Q: The target is a DUF7848 domain-containing protein from Jiangella alkaliphila.

Target sequence: MPTSGNPTSVERRILGATMPTDQPAAPPAPAPRYRARCPACRWTGRAFATYGTAEDAARDHARDKHHTTFVLDQYDMRVVGSTIHPFEAY

Starting minibinder: MKYLLLELASGETIKLKVKDDAYHLFVEKPNGNLVLLVWDSKGKILYNSRFDKDLDLFSIEKYDEDDEDDDEINSEWIYYGKAKVVSARIIEE

This is the structural model for those sequences.
Amino acid sequence: MPTSGNPTSVERRILGATMPTDQPAAPPAPAPRYRARCPACRWTGRAFATYGTAEDAARDHARDKHHTTFVLDQYDMRVVGSTIHPFEAY
Amino acid sequence: MKYLLLELASGETIKLKVKDDAYHLFVEKPNGNLVLLVWDSKGKILYNSRFDKDLDLFSIEKYDEDDEDDDEINSEWIYYGKAKVVSARIIEE
């Protein structure tokens, strides 16, 4: 199967890219999308284009539920530095 | 009409309607979860999926096609199942 050039650090097992007729050198990246995540509740927040909005949702959840939260990007990977512990949620 | 045809480990197939300029990939996360992401040439996300190995649940989320300026990105869940994707390819019907 052809490999598309994605910027993630994870090796892809199944990769397909059906490009338009033009010859793009690299595919465009998906636009940023962020959402709060709480593993303890298995809760995932609404999707936002802005990191800060998703971080606010993660902070609110951490405060309200007393759980650790973080923010996921469009690849569902944790944004470095986004972890919020309940004692930090104010 | 173009579709992204997904084949699941169960033998089930799912067709996702896509534009001519759609891109897709599977991202295997370190915890073994496989994520499907589909987007267009402008980077707009069209579908996202997740597989939660703790729940043995695969789900697909479809994003709205409207170009909203709002920060919130609207979407709906269009599939839930207990089998992971094993292949994806573009077909035309």
């Amino acid at each position: 199967m052809p490999t598309s050039g994605n910027p993630t650090s994870v090796e892809r097992r199944i990769l397909g890219a059906t490009m338009p007729t033009d010859q793009p050198a690299a595919p465009p990246a998906p636009a940023p999308r962020y959402r709060a995540r709480c593993p303890a509740c298995r809760w995932t927040g609404r999707a936002f284009a802005t990191y800060g909005t998703a971080e606010d949702a993660a902070r609110d959840h951490a405060r309200d539920k007393h759980h650790t939260t973080f923010v996921l990007d469009q690849y569902d990977m944790r944004v470095v530095g986004s972890t919020i512990h309940p004692f930090e949620a104010y | 009409m173009k579709y992204l045809l997904l084949e699941l480990a169960s033998g089930e197939t799912i067709k996702l309607k896509v534009k001519d300029d759609a891109y897709h990939l599977f991202v295997e996360k370190p915890n073994g979860n496989l994520v499907l992401l589909v987007w267009d040439s402008k980077g707009k996300i069209l579908y996202n999926s997740r597989f939660d190995k703790d729940l043995d649940l695969f789900s697909i989320e479809k994003y709205d096609e409207d170009d909203e300026d709002d920060d919130e990105i609207n979407s709906e869940w269009i599939y839930y199942g207990k089998a992971k994707v094993v292949s994806a390819r573009i077909i035309e019907e």

A: All structures and binding outcomes here are computed, not measured.

Q: The first round is G43K+L55A. Binder G43 makes a backbone hydrogen bond with target A31, and L55 rests against target R42. Do these swaps bring stronger binding?

A: No, predicted binding weakens sharply, with no reliable pose. Lysine may crowd the glycine's loop, or alanine may be too short for R42; the effects can't be separated.

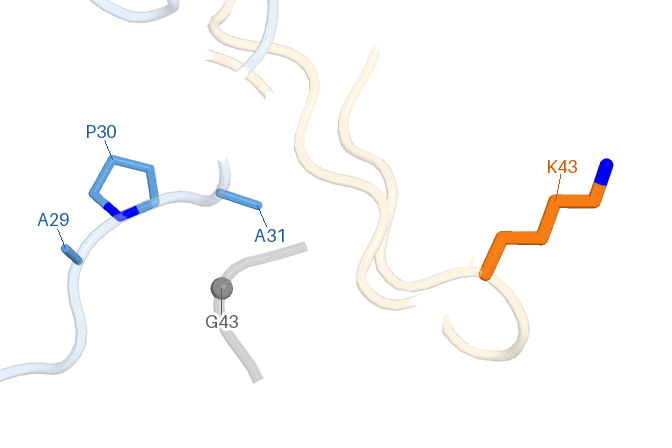
G43K near target A29, P30 and A31, with the old side chain gray, the new one orange and target residues blue. The close-ups each come from a single predicted structure, whose polar contacts are dashed; the text follows the consensus of the predictions, so the two can differ.

Q: Does A22D+E28D reduce affinity? Binder A22 has no lasting contact, and E28 only grazes target V10 and E11.

A: Yes, predicted affinity falls steeply, and the binder finds no settled position. Such faint contacts don't explain the loss.

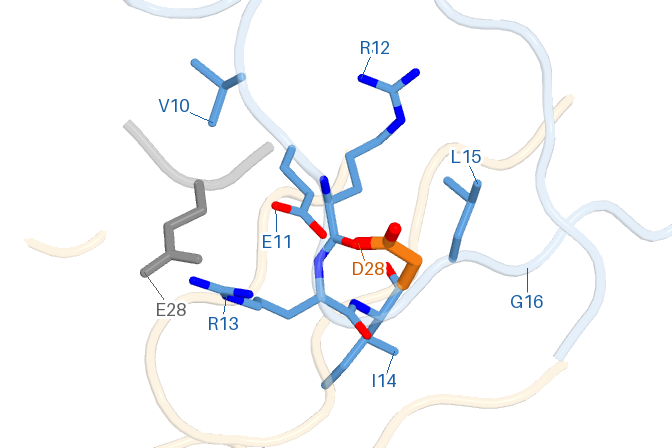
E28D beside target V10 through G16.

Q: Binder E72 lies against target R46 and F48, forming a salt bridge with R46. With E28A+E72P, is binding better or worse?

A: Neither; it's predicted to be about the same. A28 makes no steady contact, while P72 keeps the packing without the salt bridge, which seems dispensable here. Binder D71 trades a backbone hydrogen bond with target A49 for packing against it.

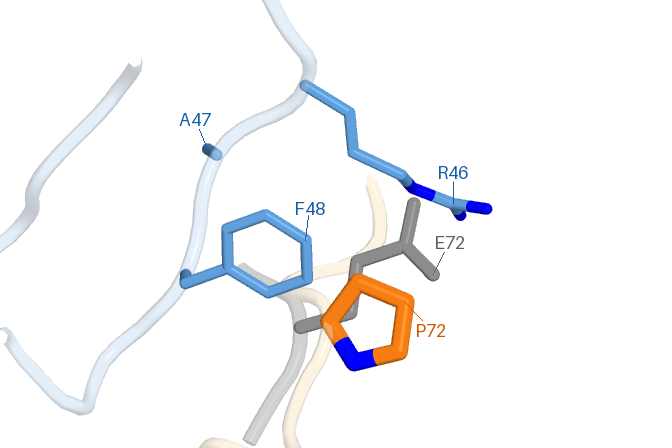
E72P with target R46, A47 and F48.

Q: What would you expect from E61D? Binder E61 forms a salt bridge with target R35.

A: Roughly unchanged binding. Aspartate keeps the bridge, and binder V35 settles against target D76. Charge probably matters more than length at 61. The starting design remains the running best.

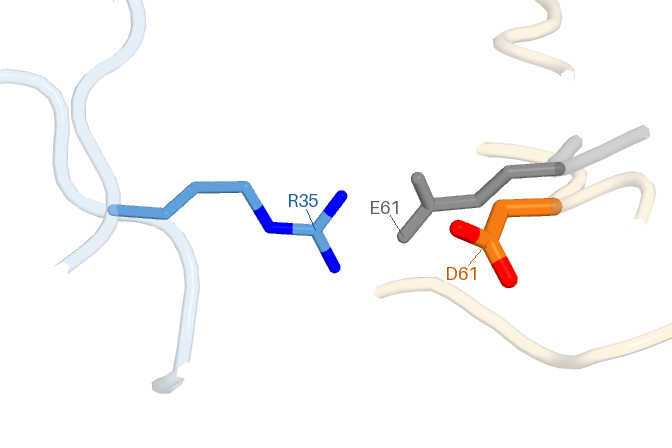
E61D with target R35.

Q: Binder D20 sits in a loop without a steady target contact. Does D20Y strengthen binding?

A: No, predicted binding is far weaker, with no convincing pose. The contacts offer no explanation, though aspartates often stabilize turns.

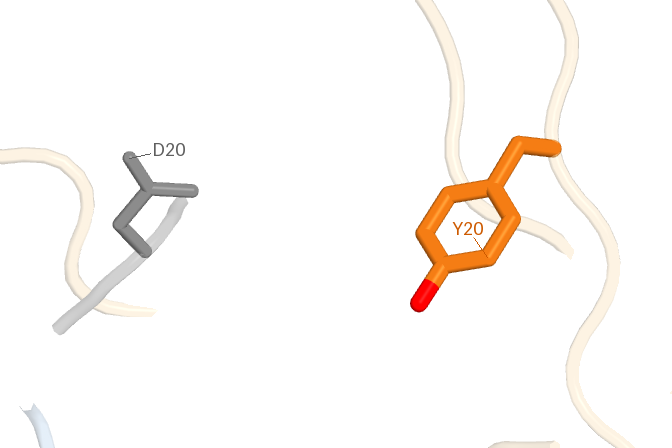
D20Y, with no target residue close enough to draw.

Q: Does Y23M+V35F lower affinity? Binder Y23 lies against target P27 and P28, and V35 just brushes target Y75 and D76.

A: No, predicted affinity rises, and both swaps carry forward. M23 keeps the P28 contact, while F35 packs against Y75 and D76. The ring may fill space valine left empty, but neither swap can take sole credit.

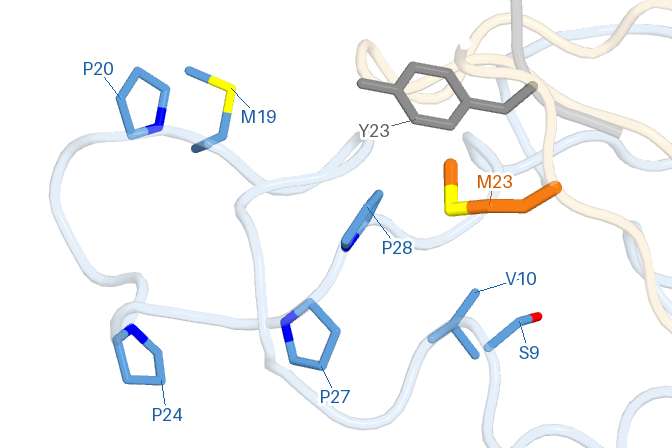
Y23M near target M19, P20, P27 and P28.

Q: Binder L25, in a strand, leans on target Y75. Would L25G bind better or worse than the running best?

A: Much worse in the prediction, which yields no dependable pose. Glycine removes the hydrophobic side chain and probably loosens the strand too.

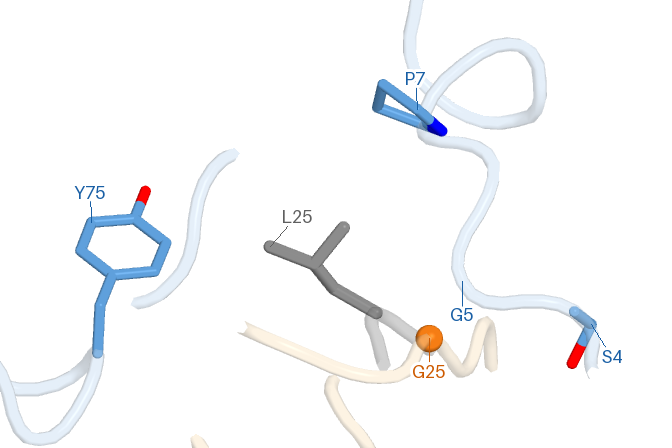
L25G near target P7 and Y75.

Q: What should I expect from R50Y+E61K? Binder R50 forms a salt bridge with target D76 but sits near the positive R33 and R35. Binder E61 pairs with that same R35.

A: Expect far weaker binding, without a clear pose. Both swaps remove a salt bridge, and lysine could also repel R35. This round alone can't assign the loss.

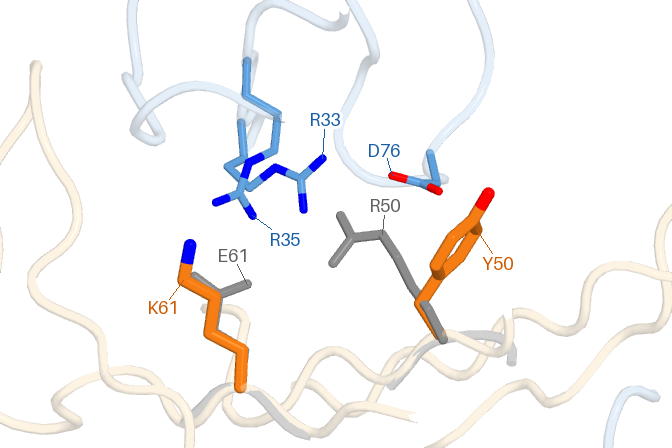
R50Y+E61K with target R33, R35 and D76.

Q: Does R50Y alone, replacing that arginine beside target D76, give stronger binding?

A: Yes, stronger binding is predicted, and this becomes the running best. Y50 hydrogen-bonds to target R35 and packs against D76. It likely relieves repulsion from the target's arginines while still reaching both neighbors. That points to E61K as the previous round's problem.

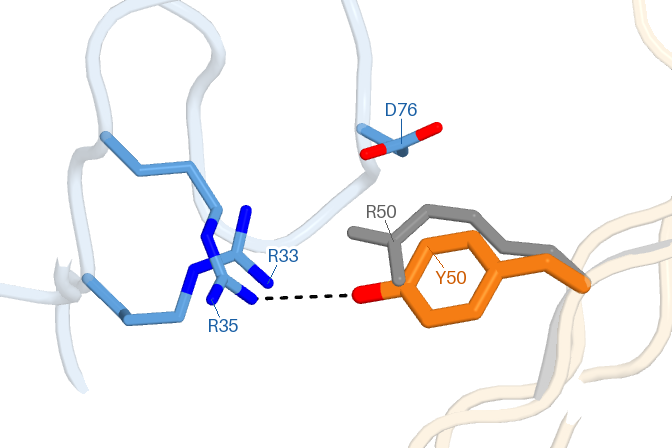
R50Y with target R33, R35 and D76.

Q: Does G43A+E61K cost affinity? Binder G43 has its backbone bond to target A31, and E61 its bridge to target R35.

A: Yes, computed affinity drops heavily, and no trustworthy pose emerges. The charge reversal at 61 could account for this, so alanine's own effect stays unknown.

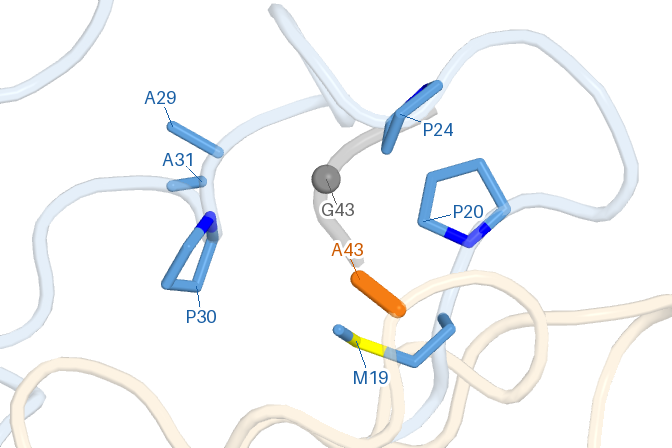
G43A near target A29, P30 and A31.

Q: Binder M23 now touches target T18 and P28. H24 lies against target G16 and A17 and hydrogen-bonds to T18 through backbone and side chain. Is M23Y+H24K better or worse?

A: Worse; predicted binding drops. Y23 regains target P27 and keeps P28, but K24 holds no steady contact. Losing histidine's bonds is a plausible cause, though the swap at 23 may contribute.

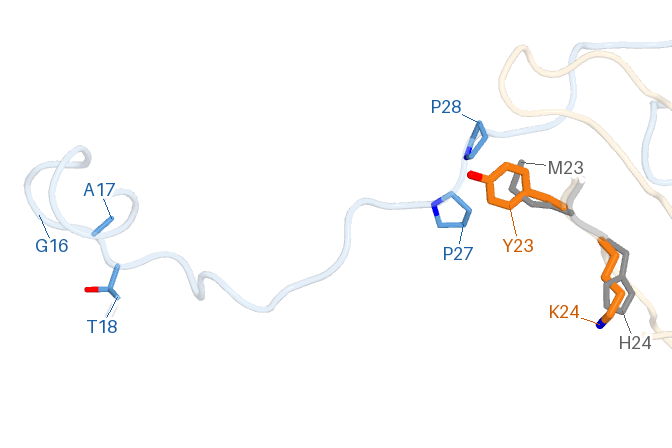
M23Y+H24K with target G16, A17, T18, P27 and P28.

Q: What would L37I do? Binder L37 nestles against target P30 and Y75.

A: Expect stronger binding; it becomes the running best. I37 keeps target P30 and touches Q74 instead of Y75, while the binder's own P30 gains contact with target M77. Isoleucine's branched shape favors strands and may fit this patch better.

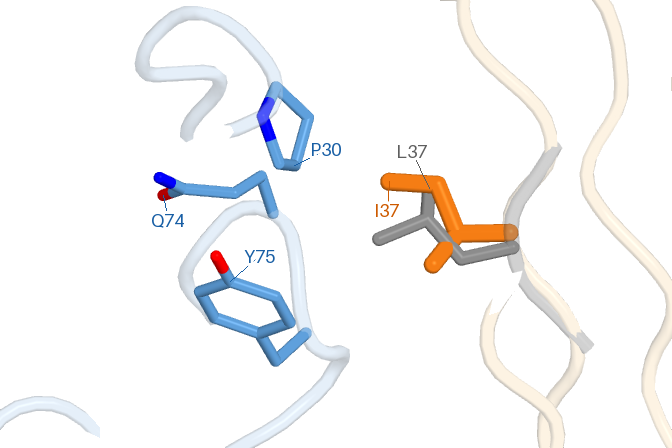
L37I with target P30, Q74 and Y75.

Q: Binder A22, in a loop, only skims target T18. Does A22G improve binding?

A: No, modelled binding weakens greatly, with no reliable pose. That slight contact hardly explains it; added flexibility just before the contacting strand might.

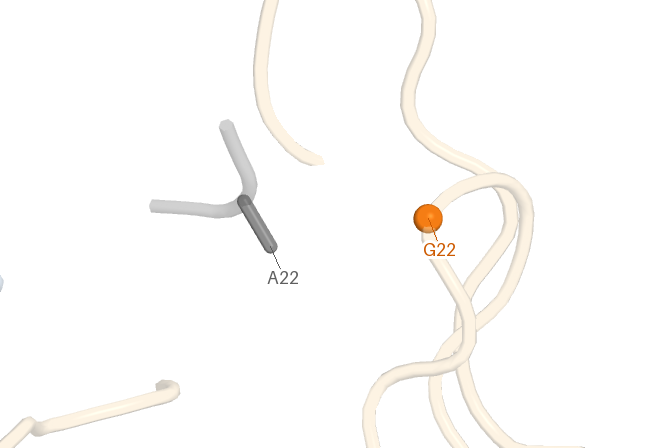
A22G, with no target residue close enough to draw.

Q: Binder L25 now sits against target I14 and Y75. Does L25Q reduce affinity?

A: Yes, predicted affinity falls a long way, and the pose becomes uncertain. Glutamine is about leucine's size but polar. Together with glycine's result, this suggests the site needs hydrophobic bulk.

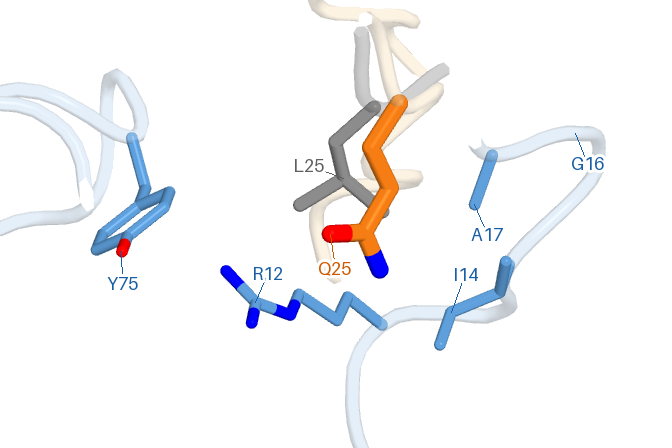
L25Q near target R12, I14 and Y75.

Q: The binder's P30 rests on target R12 and M77. Would P30E bind better or worse?

A: Worse, by the prediction. E30 makes no lasting contact, even with arginine nearby, and binder V27 loses its hold on R12. Proline's rigid ring probably both packs and positions this loop.

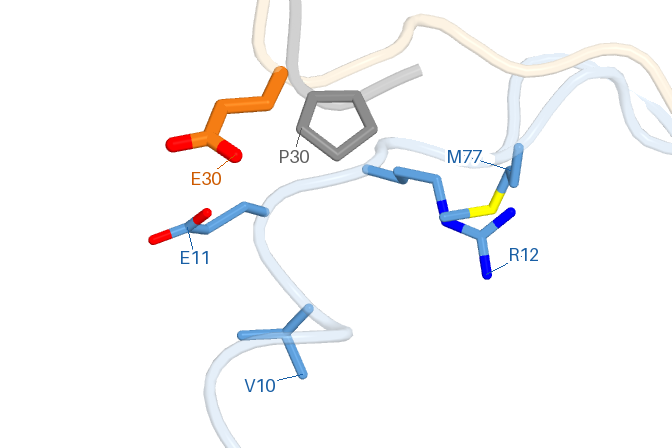
P30E with target V10, E11, R12 and M77.

Q: What do you expect from Y50A? Binder Y50 hydrogen-bonds to target R35 and lies against D76.

A: Much weaker binding, with no settled pose. Alanine avoids charge repulsion too, so tyrosine's reach and contacts probably matter beyond its neutrality.

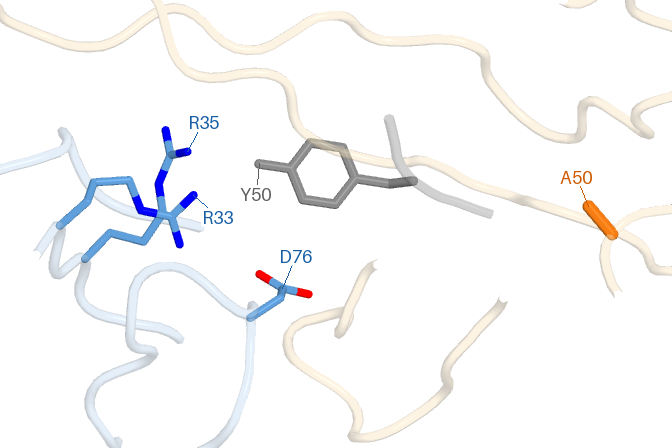
Y50A with target R33, R35 and D76.

Q: Binder E28 now has a backbone hydrogen bond and a salt bridge with target R13, and packs against R13 and L15. Does E28D alone strengthen binding?

A: No, predicted binding weakens sharply. D28 holds no steady contact, binder M23 loses target T18, and H24 loses G16 and A17. Aspartate is shorter and less suited to strands, so it may unsettle the whole pairing. Alanine was tolerated alongside E72P, but before this pairing appeared.

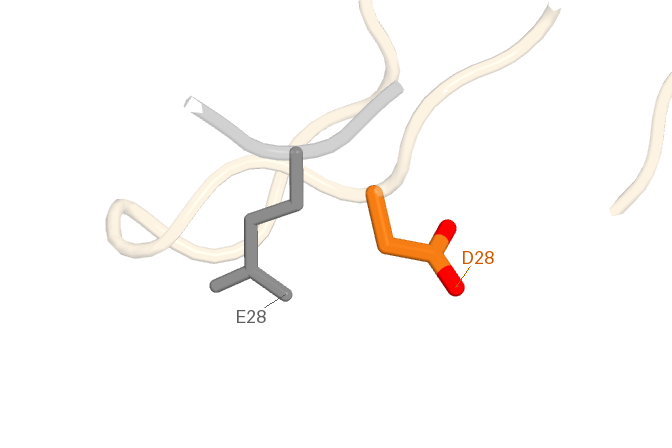
E28D, with no target residue close enough to draw.

Q: Does Y50E lower affinity, replacing the binder tyrosine that touches target R35 and D76?

A: Yes, predicted affinity falls steeply, leaving no convincing pose. Glutamate might attract R35, but it probably repels D76 and lacks the ring's packing surface.

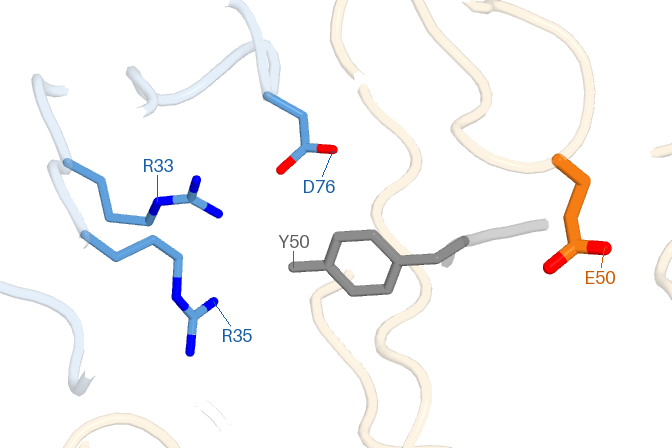
Y50E with target R33, R35 and D76.

Q: Which design comes out best overall?

A: The one carrying Y23M+V35F+L37I+R50Y. It is predicted to bind far better than the start, with a confidently modelled interface.

Final sequence: MKYLLLELASGETIKLKVKDDAMHLFVEKPNGNLFLIVWDSKGKILYNSYFDKDLDLFSIEKYDEDDEDDDEINSEWIYYGKAKVVSARIIEE

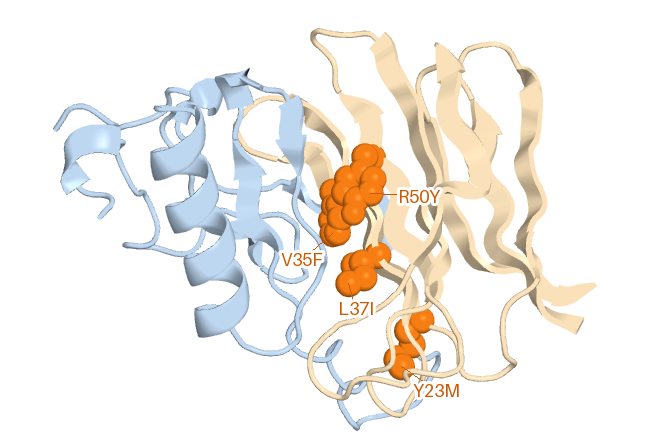
The final complex, with the target pale blue, the binder pale orange and the side chains changed from the start as orange spheres.

Q: What does this target want from a binder?

A: The predictions favor a strand whose backbone pairs with target R13 through T18, using binder H24, F26 and E28. They favor hydrophobic side chains around target I14, P30 and Y75, supplied by L25, F35 and I37, with binder P30 against target R12 and M77. Between target R35 and D76, neutral tyrosine does best of the residues tried at 50, and either acid serves at 61.

Binder W39 and G43 hold target P28 through A31, and D71 through I73 grip target R46 through T50, though the salt bridge from 72 appears optional.

The predictions argue against glycine or glutamine at 25, aspartate at 28, glutamate at 30, alanine or glutamate at 50, and probably lysine at 61. They also favor keeping binder D20 and A22, which hardly touch the target but may shape the loop leading into the paired strand.